The target is a winged helix-turn-helix domain-containing protein from Chitinophaga.

Target sequence: MQQLTFDLTSPSPINAAKFTRQNRLIYQHLACGLTINVFQAISRYQIYHLHSRLSDIRNKHGVLVYDRMIRVKDSSGNMVSCKEYSLKEF

Starting minibinder sequence: GEVEVDIDAALRYFAENVLRGGIIPDPDILANPDALDAYFRDYFRDNGASADPAVIRYLVRLVRERS

The predicted pose of the binder on its target:
Amino acid sequence: MQQLTFDLTSPSPINAAKFTRQNRLIYQHLACGLTINVFQAISRYQIYHLHSRLSDIRNKHGVLVYDRMIRVKDSSGNMVSCKEYSLKEF
Amino acid sequence: GEVEVDIDAALRYFAENVLRGGIIPDPDILANPDALDAYFRDYFRDNGASADPAVIRYLVRLVRERS
């Protein structure tokens, strides 16, 4: 049974009141028009399983989420590939 | 919007949280560098990511230095 403590989605078209805390944080980040990848989820929110959170948002809550692969470098020039997620098509 | 990526900060937070007991509860993995390397490769894959071996080795080093 999910407890409704806040209505964070008024006036939003998506009602996030049923989201868990981590799912809601990720959704709110994306709803601001920002994208997110796993490294940002870790560093900004200490959320370590971004793929699972987006699976919840997509499949439990019916939210359309786009993704693409990006390649980025660390400070030493080593390459990392990761998914970048967005509520808006790329 | 463009999103700024600070991979180095993310890896440091990850290493700190591994040691605080949040992410890898199995001490046998933490004690074995090859097992830790494999764990991080699987972790990135499970999160839709991959990294050059040097990045994985750096993460392994960060965890082991803090342990």

All structures and binding outcomes here are computed predictions, not measurements.

Problem: In binder helix 1, I7 rests against target F39, V72, D74 and V80, and A10 against target F39 and I42. Would the I7Q/A10F mutant be predicted to lose grip?

Solution: Yes, its predicted grip loosens greatly, with no reliable bound arrangement. Polar glutamine may suit this largely hydrophobic patch poorly, or phenylalanine may crowd it. The starting design remains the reference, the best so far, on which each mutant is built.

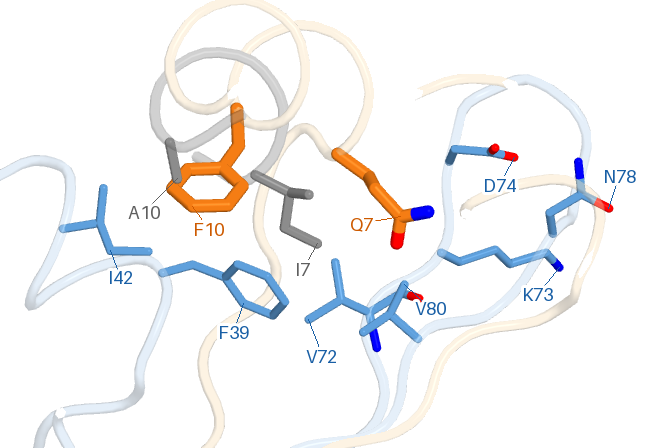
I7Q/A10F near target F39, I42 and V72, with old side chains gray, new ones orange and target residues blue. Here and below, any dashes link polar atoms that lie close in one sampled model; the text goes by what most predictions agree on, which may be fewer bonds.

Problem: Binder loop residue A51 touches target V80. Does A51P make this a better binder in the model?

Solution: Yes, it does, and this mutant becomes the reference. Proline keeps that contact, while binder A49 gains one with target F39. The ring probably stiffens the loop in a shape that fits the target's strand.

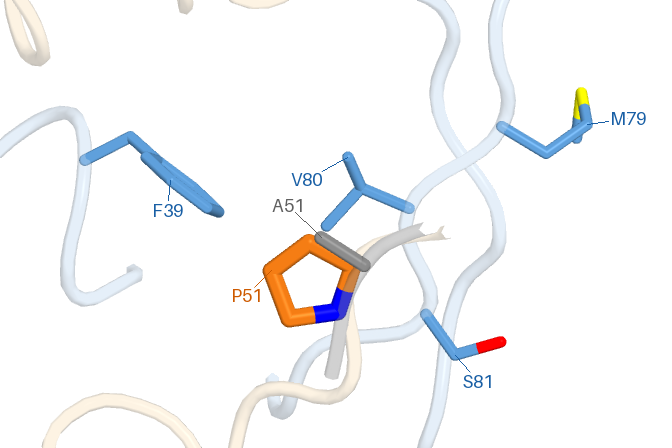
A51P beside target F39, M79, V80 and S81.

Problem: Binder A9 grazes target S43, binder L30 has no lasting target contact, and binder P51 meets target V80. Would A9E/L30A/P51A tighten or loosen the predicted grip?

Solution: Loosen it. The substituted positions keep their contacts, but binder G48 loses its backbone hydrogen bond with target K83, and binder A49 leaves target F39. Removing the proline is the likeliest cause, since adding it alone helps.

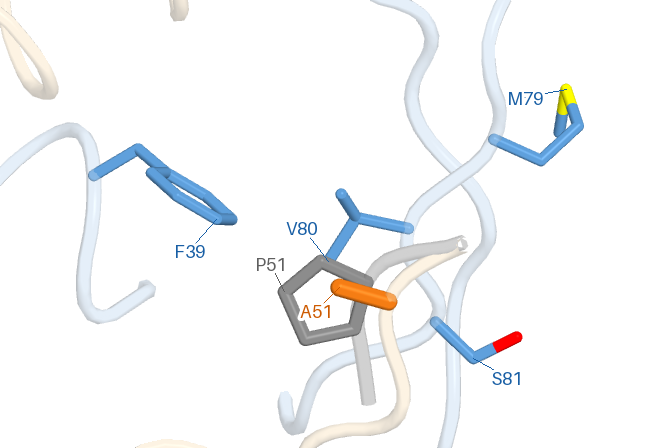
P51A beside target F39, M79, V80 and S81.

Problem: Binder D46 brushes target H51, binder A49 sits against target F39 and C82, and binder D52 touches target M79 and hydrogen-bonds to its backbone. What's the computed binding verdict on D46F/A49Y/D52R?

Solution: Unfavorable: much weaker predicted binding, with no dependable placement. Tyrosine may be too large for the loop, and arginine may not replace aspartate's side-chain hydrogen bond.

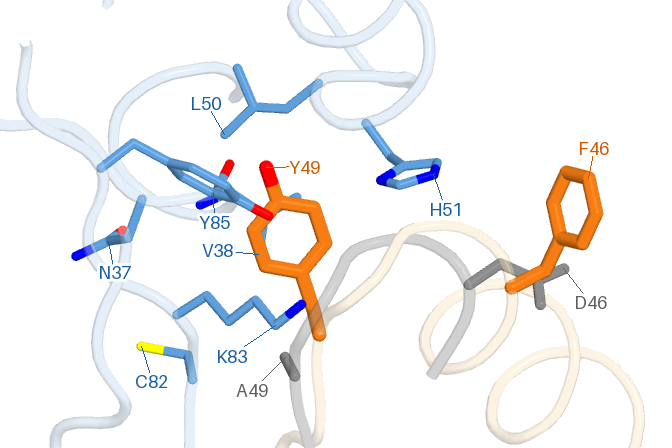
A49Y and D46F laid onto the reference pose, near target V38, H51 and C82.

Problem: Binder D8 hydrogen-bonds to target S75, near the like-charged target D74. Binder A10 contacts target F39 and I42, and binder D46 skims target H51. Would D8E/A10T/D46E be expected to lose grip?

Solution: Yes, the modelled grip loosens. Binder E8 still bonds to target S75, but no longer to its backbone, and now presses on target D74. Binder T10 and E46 keep the same partners. Pushing two acids together may contribute to the loss.

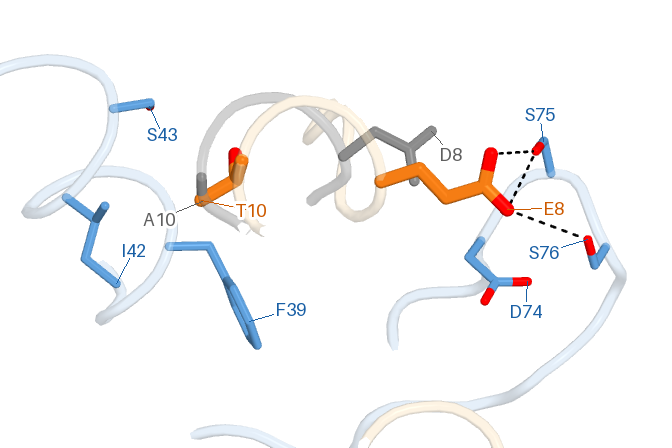
D8E and A10T near target F39, I42, D74 and S75.

Problem: Binder Y43 lies against target Y48 and hydrogen-bonds to its backbone, binder G48 pairs backbones with target K83, and binder V55 touches target N78 and V80. Does Y43L/G48W/V55I improve predicted binding?

Solution: No, it is predicted to be far worse, and the binder finds no convincing position. Leucine lacks tyrosine's hydrogen-bonding hydroxyl, and tryptophan may overfill the loop site; either could be responsible.

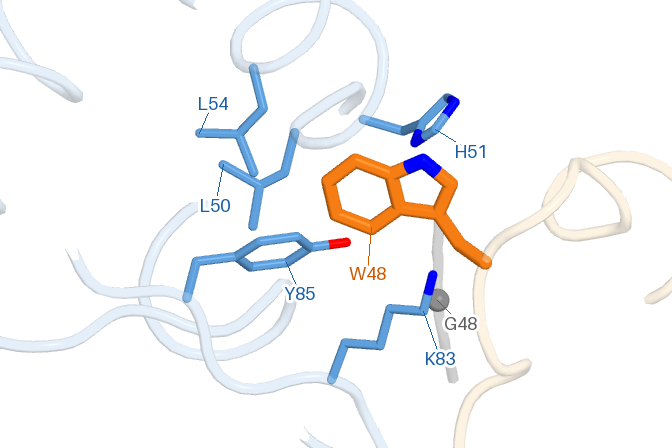
G48W laid onto the reference pose, near target H51, K83 and Y85.

Problem: Binder V3 lightly touches target I70 and V72, binder A49 meets target F39 and C82, and binder D52 bonds to target M79. Would V3Y/A49Q/D52M tighten or loosen the modelled grip?

Solution: Loosen it sharply, leaving no trustworthy model of the complex. Binder positions 49 and 52 again change together, which suggests that this loop needs its small alanine, its hydrogen-bonding aspartate, or both.

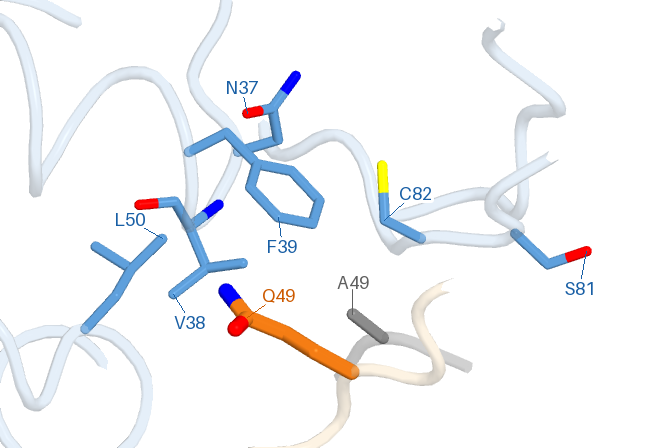
A49Q laid onto the reference pose, near target V38, F39 and C82.

Problem: Binder E2 grazes target R71, and binder N17 touches target Y48. In helix 3, binder N47 meets target V38 and hydrogen-bonds to the backbone of target L50 and H51. What's the predicted verdict on E2D/N17S/N47K?

Solution: Unfavorable: weaker computed binding. Binder K47 trades those contacts for one with target H49, while binder S17 keeps its partner and D2 has none. Lysine probably cannot reproduce the way asparagine's amide both donates and accepts hydrogen bonds.

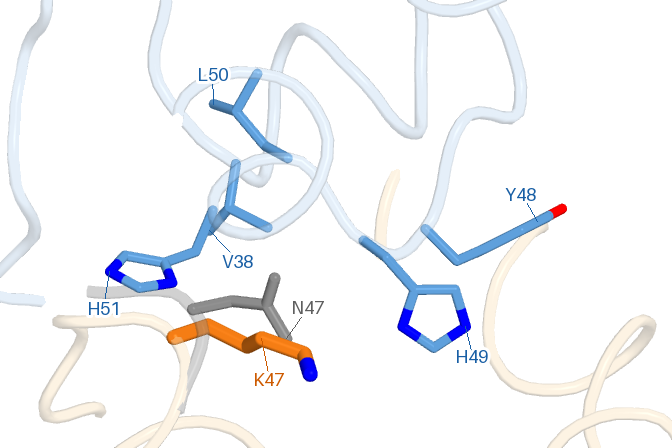
N47K among target V38, H49, L50 and H51.

Problem: Binder I7 nestles among target F39, V72, D74 and V80. Binder F44 also touches target F39, and binder V55 meets target N78 and V80. Would I7F/F44Y/V55A lose grip in the model?

Solution: Yes, the predicted grip loosens drastically, and no credible pose emerges. These neighbors probably need closely matched shapes: the mutant enlarges one, adds a hydroxyl to another and shrinks the third.

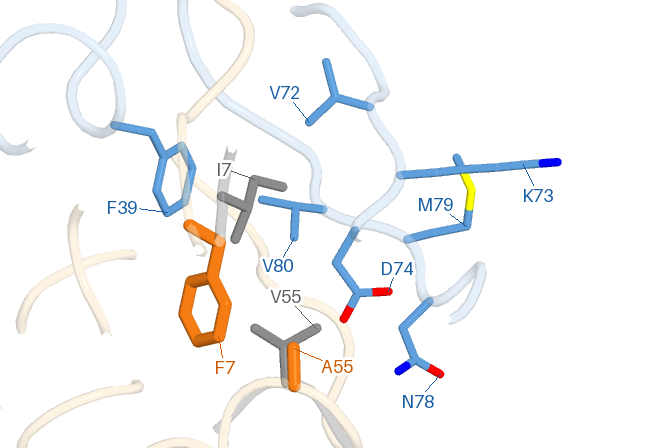
I7F and V55A laid onto the reference pose, near target F39, V72, N78 and V80.

Problem: Binder G1 has no persistent target contact, while V55, in binder helix 4, touches target N78 and V80. Does G1S/V55I make a better predicted binder?

Solution: Yes, it does, and it becomes the reference. Binder I55 contacts target D74 and N78, and binder Y13 gains a backbone hydrogen bond to target Y48. With binder S1 still unengaged, isoleucine's extra reach is the likelier explanation. V55I is therefore probably not what spoils Y43L/G48W/V55I.

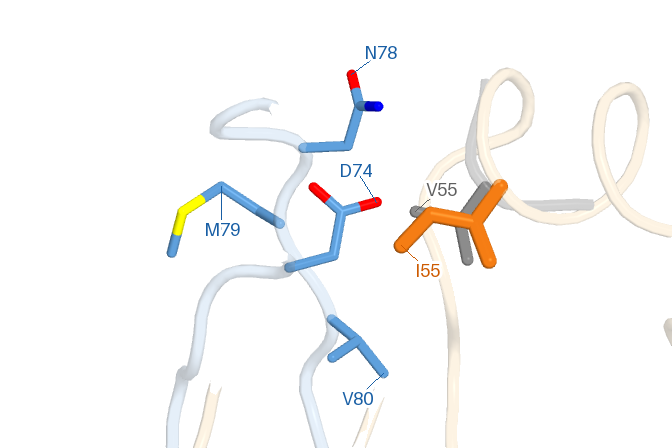
V55I beside target D74, N78, M79 and V80.

Problem: Binder F14 and N17 both lean on target Y48, and binder G48 shares a backbone hydrogen bond with target K83. Would F14L/N17G/G48E tighten or loosen the expected grip?

Solution: Tighten it, making this the reference. Binder L14 stays on target Y48, which binder G17 only brushes. Binder E48 lies against target H51 and K83, hydrogen-bonding to the first and forming a salt bridge with the second. Adding a side chain here plausibly helps, though the substitutions are not separated.

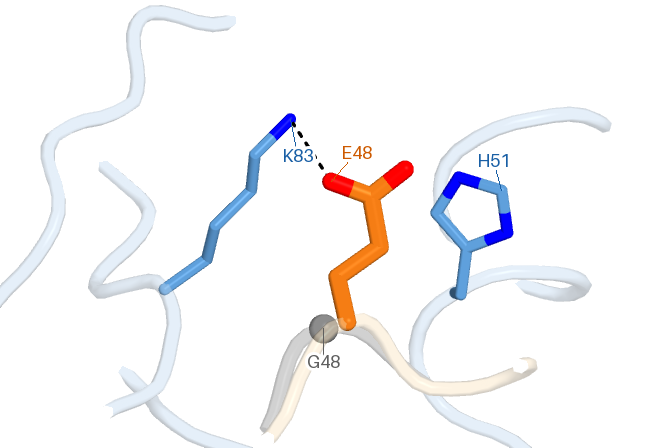
G48E beside target H51 and K83.

Problem: In binder helix 4, A54 just reaches target N78. What's the modelled binding verdict on A54W?

Solution: Unfavorable: weaker predicted binding. Tryptophan settles against target N78, but binder D52 loses its packing and side-chain hydrogen bond with target M79, and binder E48 loses its bond to target H51. The large ring seems to gain its contact by disturbing the adjoining loop.

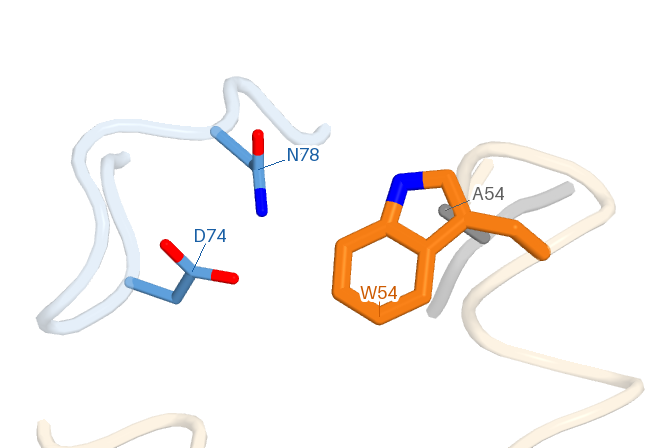
A54W beside target D74 and N78.

Problem: Binder I23 touches target Y48, binder A49 meets target C82, and binder D52 bonds to target M79 through both backbone and side chain. Would I23L/A49L/D52H be predicted to lose grip?

Solution: Yes, its computed grip loosens greatly. Binder L23 keeps its partner, and L49 spreads across target V38, F39, V80 and C82. However, binder H52 retains only the backbone bond to target M79, and binder N47 and E48 lose their bonds to target H51. Extra hydrophobic contact apparently does not repay a disrupted hydrogen-bond network.

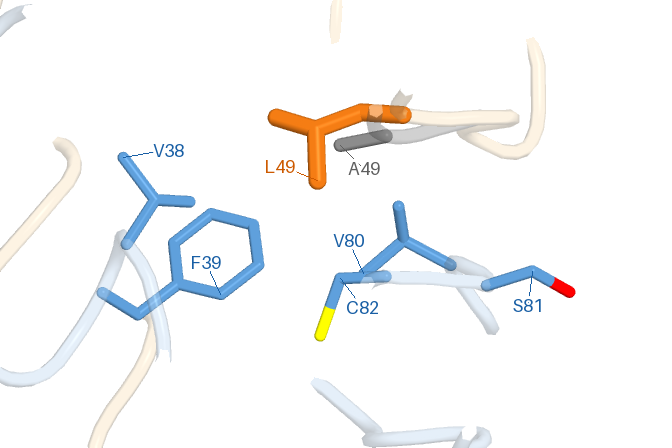
A49L among target V38, F39, V80 and C82.

Problem: Binder I7 contacts target F39, V72, K73 and D74, binder A9 skims target S43, and binder Y39 has no stable target contact. Does I7L/A9E/Y39W make a better binder in the model?

Solution: Yes, it does, and it becomes the reference. The substituted positions show unchanged contacts, so these do not explain the gain. Elsewhere, binder D8 meets target D74 without their charges lying close, binder N47 bonds to the backbone of target Y48, and binder I55 reaches target M79. The binder may simply seat differently.

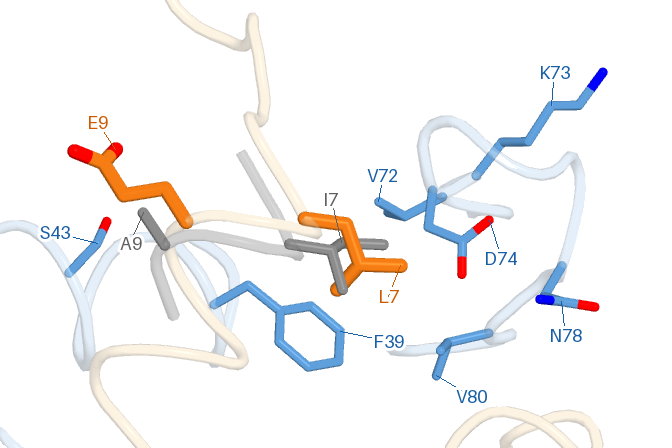
I7L and A9E near target F39, S43, V72 and D74.

Problem: Binder L14 touches target I42 and Y48, while binder E48 engages target H51 and K83. Would L14F/E48G tighten or loosen the predicted grip?

Solution: Loosen it. Binder F14 keeps both partners, but G48 only grazes the target strand around K83 and no longer holds target H51. The missing side chain is the likelier cause, although phenylalanine may contribute.

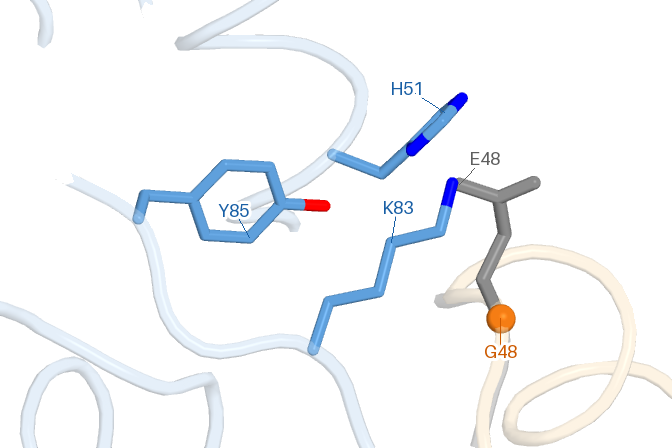
E48G beside target H51, K83 and Y85.

Problem: Binder E48 rests on target H51 and K83, with a hydrogen bond and a salt bridge respectively. What's the computed verdict on E48Q?

Solution: Indifferent: no real change in predicted binding, so the reference stays. Glutamine loses both polar interactions yet still lies against both residues. Filling this space therefore seems to matter more than carrying a charge.

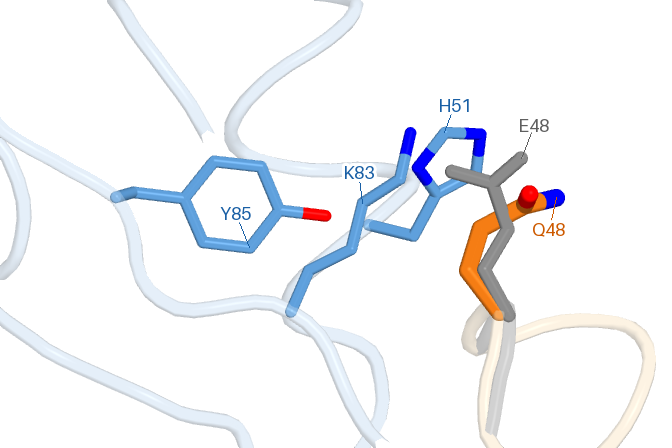
E48Q beside target H51, K83 and Y85.

Problem: Binder A10 sits against target F39, and binder P51 against target V80. Would A10M/P51V be expected to lose grip?

Solution: Yes, the predicted grip loosens severely. Binder M10 adds contact with target I42, and binder V51 with target F39, but binder D8 loses its hydrogen bonds to target S75. Methionine may displace helix 1, while valine gives up proline's rigidity.

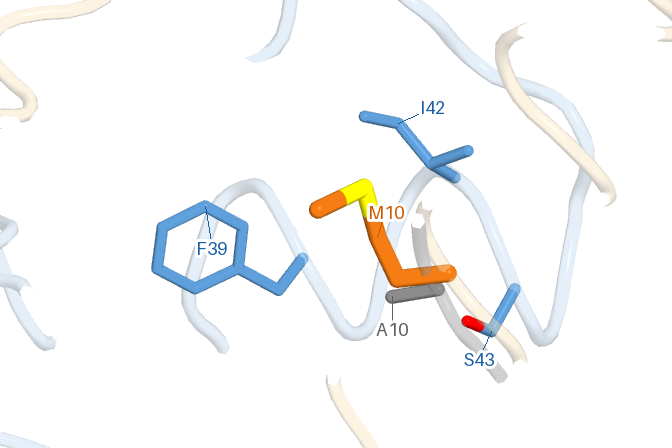
A10M beside target F39, I42 and S43.

The best design overall carries G1S/I7L/A9E/F14L/N17G/Y39W/G48E/A51P/V55I. It is predicted to bind far better than the start, with a confidently modelled interface.

Final sequence: SEVEVDLDEALRYLAEGVLRGGIIPDPDILANPDALDAWFRDYFRDNEASPDPAIIRYLVRLVRERS

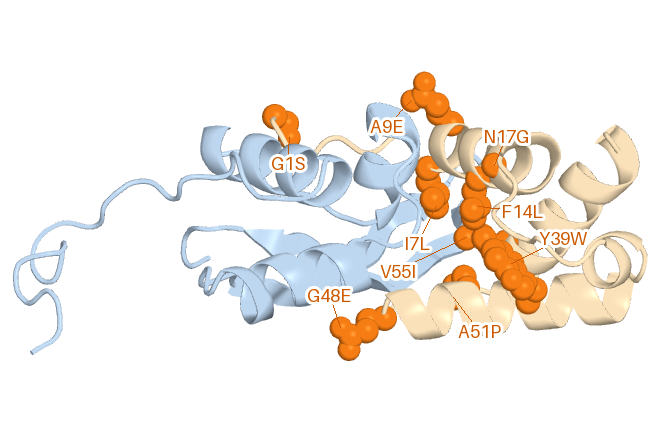
The whole final complex, with the target pale blue, the binder pale orange and side chains that differ from the start as orange spheres.

The predictions favor a binder that covers target F39 and V72 with well-fitted hydrophobic side chains, here binder L7, A10 and F44, while binder D8 hydrogen-bonds to target S75. Around target Y48, the favored design supplies hydrophobic contact from binder L14, I23 and Y43, with binder Y43 and the amide of N47 bonding to the target's backbone.

Along the target strand from M79 to K83, the predictions favor a firm, closely fitting binder loop: glutamate or glutamine at 48, a small alanine at 49, proline at 51 and aspartate at 52, with S50 and D52 pairing backbone to backbone with the target and I55 packing alongside. The proline has the clearest individual support, whereas most other preferences are inferred from combined substitutions.

The predictions disfavor tryptophan at binder position 54, as well as combinations that enlarge binder A10 or A49, put glutamine or phenylalanine at 7, or replace binder N47 or D52. Against this target, added bulk tends to weaken predicted binding when it costs existing hydrogen bonds.